# Mutations in a minibinder against CinA

The target was competence/damage-inducible protein CinA from Murinocardiopsis flavida.

Target sequence: MLVERGLTLAAAESLTGGLIGATITAVPGVSASYLGGVISYDNQVKTGVLGVPADLLERCGAVHPEVATAMALGVRRLVPATFGLAVTGVAGPDPQDGRPPGTVFAAVAGPGGSVRSAEFALSGDRALIRNDTVLHGLELVAAMVAEIKPK

Starting binder sequence: MIERNYLFAKLLFKFLLYADGSITTPEEFLEELVNWAKENYDDDGDEIIFTDEDGEEAVFKLEEFKERLRKLLR

A model of the two together, with the target as the first chain:
Amino acid sequence: MLVERGLTLAAAESLTGGLIGATITAVPGVSASYLGGVISYDNQVKTGVLGVPADLLERCGAVHPEVATAMALGVRRLVPATFGLAVTGVAGPDPQDGRPPGTVFAAVAGPGGSVRSAEFALSGDRALIRNDTVLHGLELVAAMVAEIKPK
Amino acid sequence: MIERNYLFAKLLFKFLLYADGSITTPEEFLEELVNWAKENYDDDGDEIIFTDEDGEEAVFKLEEFKERLRKLLR
Repeated sequence: MLVERGLTLAAAESLTGGLIGATITAVPGVSASYLGGVISYDNQVKTGVLGVPADLLERCGAVHPEVATAMALGVRRLVPATFGLAVTGVAGPDPQDGRPPGTVFAAVAGPGGSVRSAEFALSGDRALIRNDTVLHGLELVAAMVAEIKPK
Repeated sequence: MIERNYLFAKLLFKFLLYADGSITTPEEFLEELVNWAKENYDDDGDEIIFTDEDGEEAVFKLEEFKERLRKLLR
């Protein structure tokens, strides 16, 4: 689908720390579609590289649906890519930004200003939450791609 | 076990990369994922045995595929 249609993907990661890129780049032939990503682990990288508004981060913290959307739009524009996937959340064990461990917001930005977003309440320890976020993020990409009809 | 979600993520992404792209609806996407998985891996009618390029193996129920994506395709 992605290869045949000439569609590309970039990722903006936070809690996953590069696991999205590491997981999908283990698939042979991925370079035809996955262009790369930004590990925006600190807010300085979210603002300075991805263009997430500083006042949004000040008001809401990094674990917020609007931040995930801004990260997705930012990475899509930056690379550029057809789709930008973003994830931000709490891997734990401690809460962050008023959210319990396992809270994850994801967004996919695509052509025509399209954005699809989701919230997850994941269970388990830090390692499991980070790995499940990778799967849920890719499921959201799949949902976005499924909405794009052939000409 | 820990690798189950990792292996499912790889399976899903291989489908996104390589499957033919005449999909018009989310339900067609789900049907095509299931059909593509059955064509590319061993199946017993209700389950797929996925083996990655490193020889790591996981078993997935087809209803599990459908339920995961159905929630997101809304």

All structures and binding outcomes reported here were predicted by computation, and none was measured.

## p.Phe29Pro/p.Arg68Gln

Per the model, binding after p.Phe29Pro/p.Arg68Gln moved downward relative to the parent sequence, here the starting binder. In binder helix 2, Phe29 had rested against target Met1, Ala142 and Ala146, whereas proline kept only Ala146. In helix 3, neutral Gln68 lost the arginine's salt bridge to target Glu139 and its packing against Leu135. Either loss could have contributed, and the parent was kept.

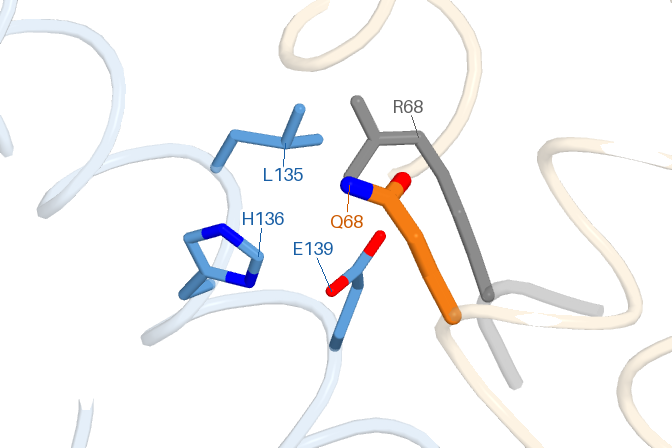
Close-up of p.Arg68Gln with target Leu135, His136 and Glu139, showing the old side chain in gray, the new one in orange and target residues in blue. Each close-up shows one of several predicted models, with close polar atoms joined by dashes; the text goes by what most predictions agree on, which may be fewer bonds.

## p.Tyr18Ala/p.Leu72Lys/p.Arg74Ala

Compared with the parent sequence, p.Tyr18Ala/p.Leu72Lys/p.Arg74Ala was predicted to reduce affinity sharply. Tyr18, ending binder helix 1, had lain against target Val3 and hydrogen-bonded to the Pro28 backbone. Alanine did neither. Lys72 gained a salt bridge to target Glu139 and a hydrogen bond to His136, while Arg74 had little contact to lose. The pose shifted, and binder Tyr6 and Ala9 left target Thr23 and Leu135, respectively. The new polar contacts apparently could not compensate, and the design was discarded.

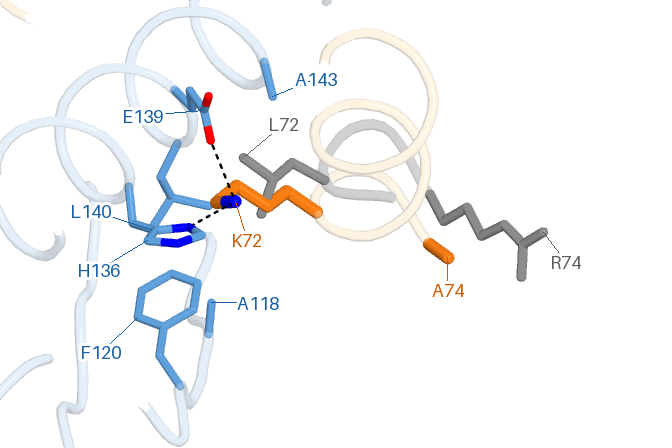
Close-up of p.Leu72Lys/p.Arg74Ala with target Phe120, His136 and Glu139.

## p.Lys10Gln/p.Leu12Glu/p.Phe15Ile

With p.Lys10Gln/p.Leu12Glu/p.Phe15Ile, binding dropped steeply, per the model, and the parent was retained. The binder could not be placed reliably. In the parent's helix 1, Lys10 had met target Val27, Phe15 had met Met1, and Leu12 had leaned on Leu138 and Glu139. A carboxylate at position 12, between a hydrophobic side chain and another acid, was a plausible liability.

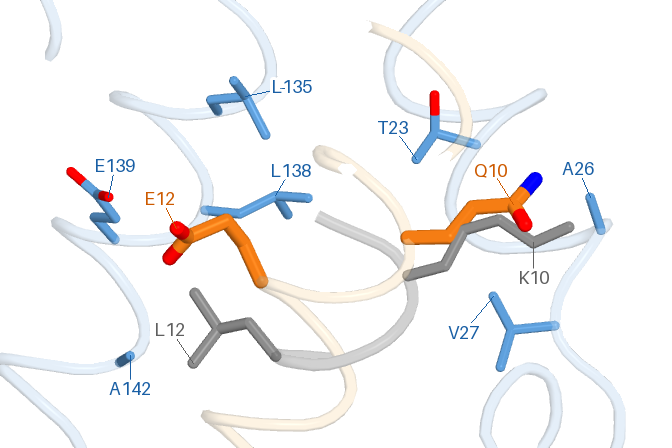
Close-up of p.Leu12Glu/p.Lys10Gln with target Val27, Leu138 and Glu139.

## p.Phe8Leu/p.Ala19Leu

The model suggested that p.Phe8Leu/p.Ala19Leu left affinity far lower than before, and the design was dropped. No dependable complex emerged. Binder Phe8 had covered target Leu135, and Ala19, just past helix 1, had formed a backbone hydrogen bond with target Met1. A bulkier residue may have crowded that junction, although this design alone could not separate the mutations.

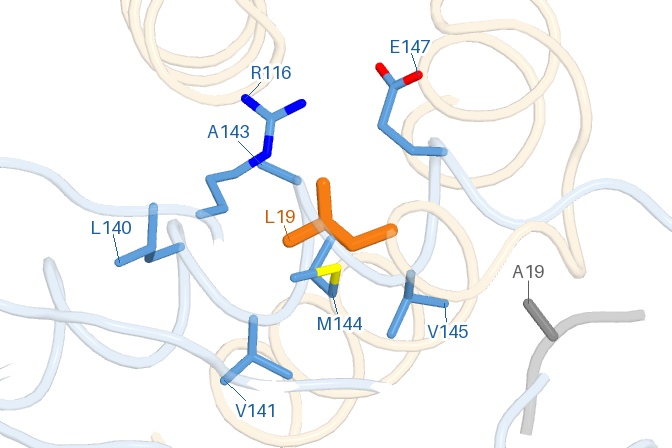
Close-up of p.Ala19Leu with target Leu140, Val141, Met144 and Val145, the variant laid onto the parent's pose.

## p.Thr24Ser/p.Leu73Phe

In the prediction, p.Thr24Ser/p.Leu73Phe seemed to enhance affinity, and this design became the parent sequence. In binder helix 3, Leu73 had contacted target Ala143, and phenylalanine extended that contact to Ala146. Small alanine side chains leave room on a helix face for an aromatic ring, which may explain the gain. Loop residue 24 only grazed the target as either threonine or serine, but its contribution was not isolated.

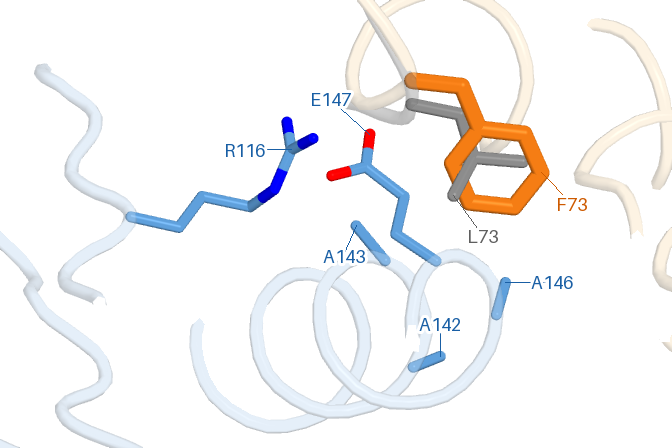
Close-up of p.Leu73Phe with target Ala142, Ala143 and Ala146.

## p.Tyr18Ile/p.Arg68Leu

Variant p.Tyr18Ile/p.Arg68Leu was predicted to be affinity-lowering and was not carried forward. Ile18 lost the tyrosine's contacts with target Val3 and the Pro28 backbone. Leu68 still touched target Glu139 but could supply neither the salt bridge nor the hydrogen bond to His136 that arginine made in this parent. Binder Phe73 also lost target Ala146. Hydrophobic bulk seemed a poor replacement for side chains that combined packing with polar bonds.

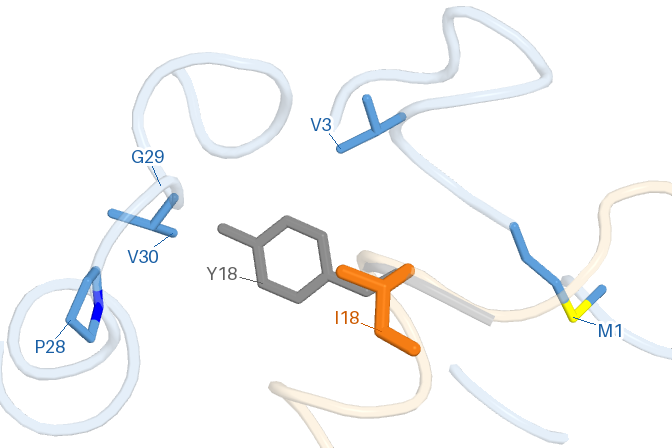
Close-up of p.Tyr18Ile with target Met1, Val3 and Pro28.

## p.Phe15Ala/p.Ile23Val/p.Glu56Asn/p.Arg70Glu

After p.Phe15Ala/p.Ile23Val/p.Glu56Asn/p.Arg70Glu, modelled binding moved upward, and all four mutations entered the parent sequence. Ala15 gave up most of the phenylalanine's contact with target Met1, while Val23, in a loop, maintained its own. Positions 56 and 70 had no persistent target contact before or after. Binder Leu17 gained a backbone hydrogen bond to target Leu2, and binder Phe29 reached target Val145. Against this, binder Leu16 lost its backbone bond to target Met1, and binder Lys10 drew away from target Val27. Smaller side chains may have let the target's N-terminus settle differently, but the contacts did not single out a cause.

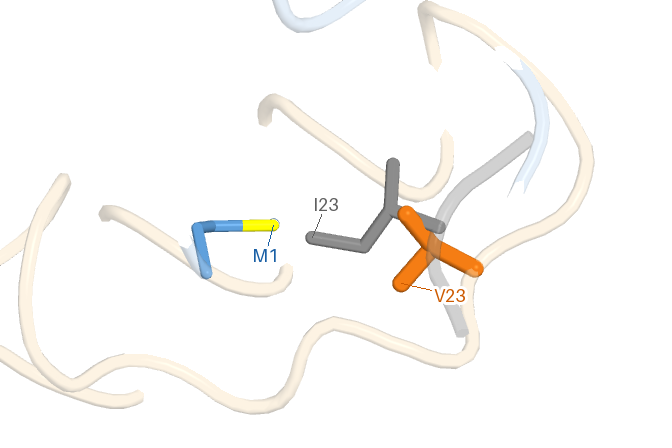
Close-up of p.Ile23Val with target Met1.

## p.Leu12Met/p.Glu53Gly

Relative to the parent sequence, p.Leu12Met/p.Glu53Gly was predicted to reduce affinity greatly, and it was set aside. Met12 contacted target Leu138 and Glu139 just as leucine had, and loop residue 53 lost only a light touch on target Ala26 and Val27. The contacts did not explain so large a decline, though both replacements could have added flexibility.

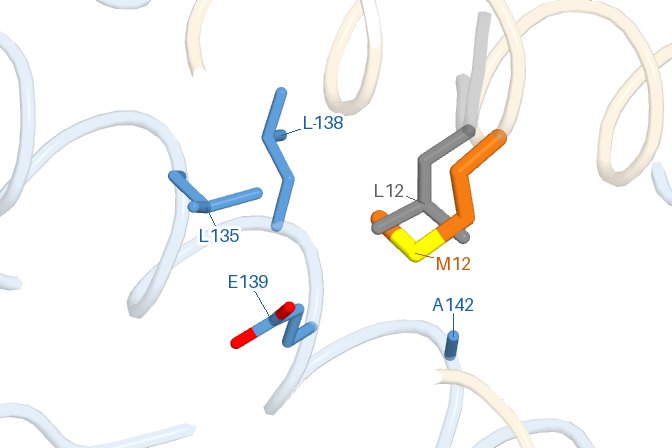
Close-up of p.Leu12Met with target Leu135, Leu138 and Glu139.

## p.Phe8Leu/p.Val23Thr/p.Asp43Asn

When p.Phe8Leu/p.Val23Thr/p.Asp43Asn was tried, binding rose, per the model, and the design became the parent sequence. Leu8 preserved the hydrophobic contact with target Leu135, Thr23 only brushed target Met1 and Pro150, and position 43 stayed off the interface. Binder Leu16 recovered its backbone hydrogen bond to target Met1, and binder Ala19 now nestled against that residue. No single mutation could be credited. The tolerance of Leu8 here did, however, point to p.Ala19Leu as the likelier problem in their earlier pairing.

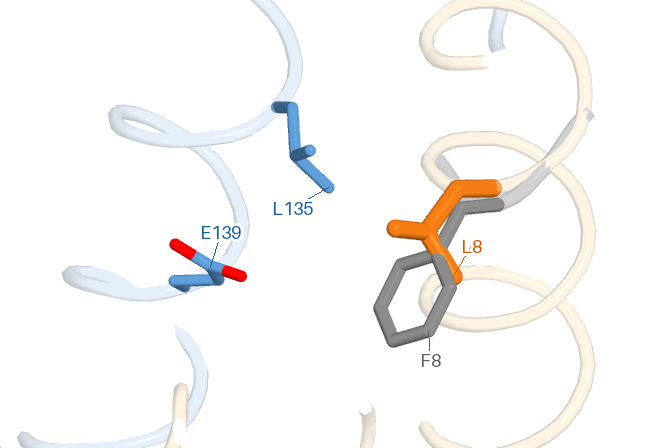
Close-up of p.Phe8Leu with target Leu135 and Glu139.

## p.Gly21His/p.Phe29Tyr/p.Phe73Glu

The model indicated that p.Gly21His/p.Phe29Tyr/p.Phe73Glu left affinity much lower than before, so the parent stood. The binder's position became uncertain. The backbone of loop residue Gly21 had hydrogen-bonded to target Glu4, in a geometry that histidine might not adopt. Phe29 had contacted target Met1, Ala142, Val145 and Ala146, and Phe73 had covered Ala143 and Ala146. A hydroxyl and a carboxylate probably suited this nonpolar patch poorly.

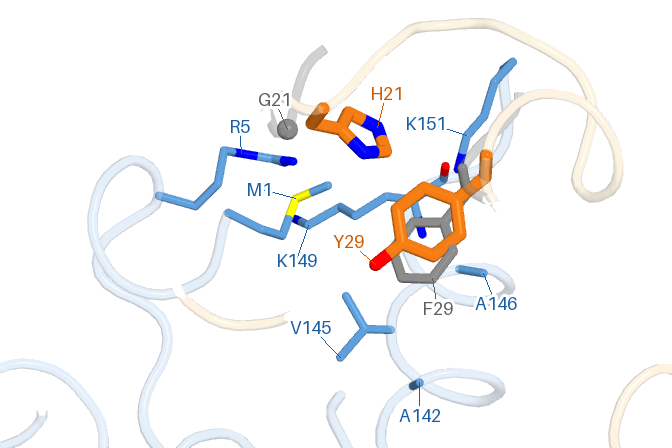
Close-up of p.Phe29Tyr/p.Gly21His with target Met1, Ala142, Val145 and Ala146.

## p.Glu3Tyr/p.Leu17Asn

In the model, p.Glu3Tyr/p.Leu17Asn seemed to diminish affinity severely, and it was not adopted. In helix 1, Leu17 had sat against target Leu2, Val3 and Val30 and formed backbone hydrogen bonds with Met1, Leu2 and Val3. Asparagine exchanged these for a hydrogen bond to target Ser33, and binder Phe13 and Leu16 lost their packing against target Leu2. Tyr3 also gave up the glutamate's contact with target Asn131. Disruption of the hydrophobic cluster was the more likely cause.

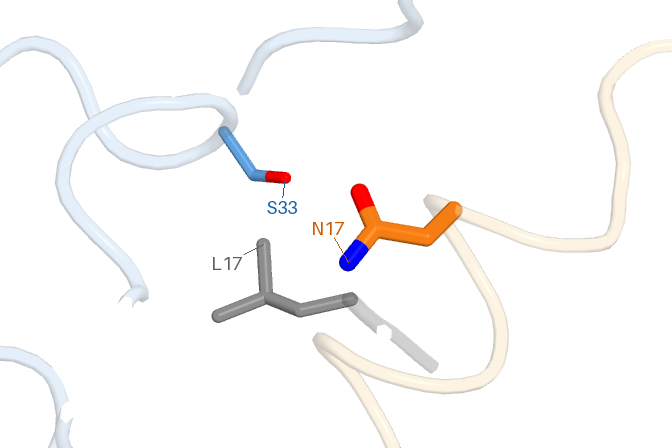
Close-up of p.Leu17Asn with target Ser33, the old binder laid onto the new pose.

## p.Asn5Asp/p.Tyr18Pro

Variant p.Asn5Asp/p.Tyr18Pro was predicted to be strongly affinity-lowering and was discarded. It gave no trustworthy binding arrangement. Binder Asn5 had touched target Leu135 and hydrogen-bonded to Asp132, which an aspartate would be expected to repel. Pro18 lacked the ring and hydroxyl that had engaged target Val3 and Pro28, and it may also have distorted the end of helix 1.

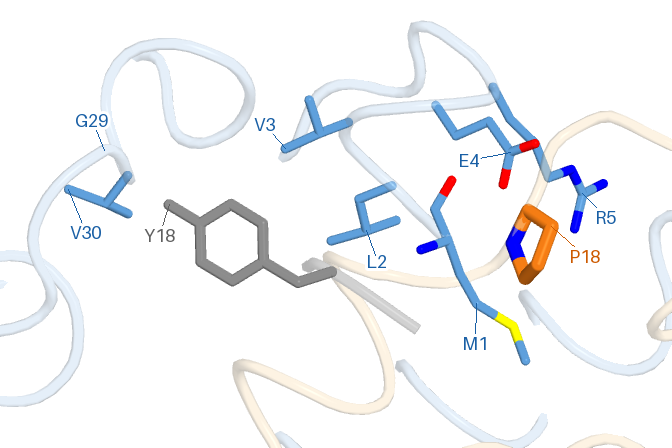
Close-up of p.Tyr18Pro with target Met1, Leu2, Val3 and Val30, the variant laid onto the parent's pose.

## p.Leu16Lys/p.Glu32Ser/p.Leu72Arg

Per the model, binding after p.Leu16Lys/p.Glu32Ser/p.Leu72Arg moved far downward, and the parent was kept. The complex could not be modelled with confidence. Binder Leu16 had fitted among target Leu2, Ala142 and Val145, where burying a lysine charge would probably be costly. Glu32 in helix 2 had touched target Met1, and Leu72 had lain along target Glu139 and Ala143. As with the earlier lysine, a positive charge at position 72 did not rescue the design.

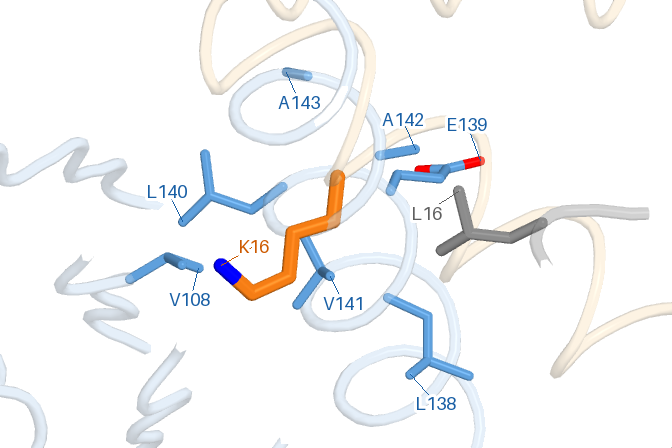
Close-up of p.Leu16Lys with target Leu138, Val141 and Ala142, the variant laid onto the parent's pose.

## p.Lys10Leu/p.Phe13Val

Compared with the parent sequence, p.Lys10Leu/p.Phe13Val was predicted to reduce affinity drastically and was not retained. No reliable placement was found. Binder Lys10 had been peripheral, but Phe13 in helix 1 had occupied a hydrophobic pocket formed by target Leu2, Leu9, Ile24, Val30 and Leu138. Valine was probably too short to fill it and is also less favorable in a helix.

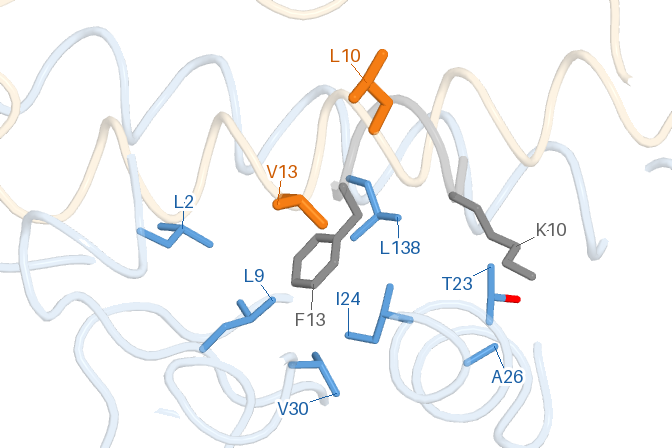
Close-up of p.Phe13Val/p.Lys10Leu with target Leu2, Leu9, Ile24, Val30 and Leu138, the variant laid onto the parent's pose.

## p.Leu8Ile/p.Phe13Tyr

With p.Leu8Ile/p.Phe13Tyr, modelled binding dropped sharply, and the parent stayed unchanged. The binding mode was left undefined. Tyrosine retained the ring at position 13 but added a hydroxyl, which the nonpolar pocket may have been unable to house or satisfy. Beta-branched Ile8 could also have weakened helix 1 where leucine had met target Leu135.

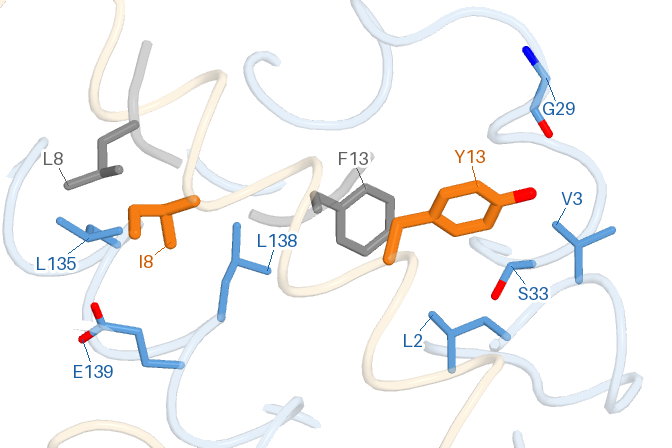
Close-up of p.Phe13Tyr/p.Leu8Ile with target Leu2, Leu135 and Leu138, the variant laid onto the parent's pose.

## p.Leu16Trp/p.Leu17Phe

The model suggested that p.Leu16Trp/p.Leu17Phe left affinity far lower than before, and the design was dropped. No convincing complex was obtained. The two binder leucines had flanked target Leu2 while their backbones bonded to the target's N-terminus. Larger aromatic side chains may have overfilled this site. Together with the lysine and asparagine designs, this suggested that both size and hydrophobicity mattered here.

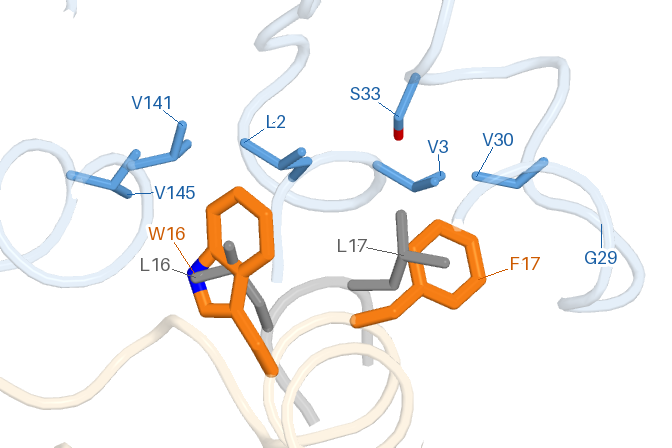
Close-up of p.Leu17Phe/p.Leu16Trp with target Leu2, Val3, Val30 and Val145.

## The resulting design and the target's preferences

The best design carried p.Phe8Leu/p.Phe15Ala/p.Ile23Thr/p.Thr24Ser/p.Asp43Asn/p.Glu56Asn/p.Arg70Glu/p.Leu73Phe. It was predicted to bind far better than the starting binder, with a confidently modelled interface.

Final binder sequence: MIERNYLLAKLLFKALLYADGSTSTPEEFLEELVNWAKENYDNDGDEIIFTDEDGNEAVFKLEEFKERLEKLFR

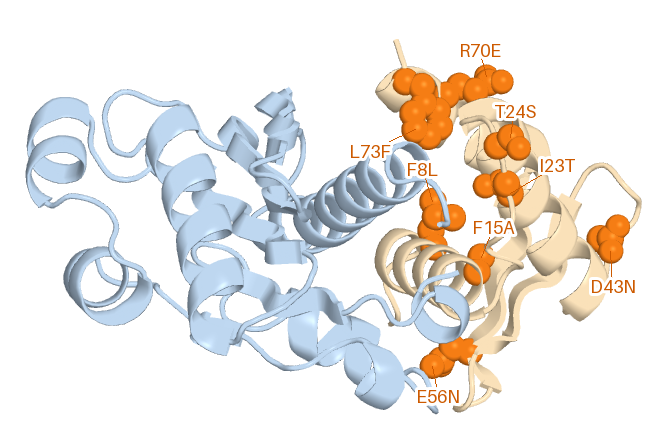
The whole final complex, with the target in pale blue, the binder in pale orange and the side chains that differ from the start as orange spheres.

Because mutations were tested in groups, preferences at single positions remained inferences. The predictions favored a closely fitted hydrophobic face on binder helix 1, with phenylalanine at position 13 and leucines at 12, 16 and 17, and with the backbone of residues 16, 17 and 19 bonded to the target's N-terminus. Leucine sufficed at binder position 8, and alanine suited 15 and 19. Phenylalanines at binder positions 29 and 73, with Leu72, were favored over the nonpolar stretch from target Ala142 to Ala146.

Around this core, the predictions favored keeping polar partners: binder Asn5 for target Asp132, binder Tyr18 for the target Pro28 backbone, the binder Gly21 backbone for target Glu4, and binder Arg68 for target Glu139. They disfavored designs that put charges or hydroxyls into the hydrophobic core, placed acids beside target Asp132 or Glu139, introduced proline at the interface, or changed side-chain size at binder positions 13, 16, 17 and 19.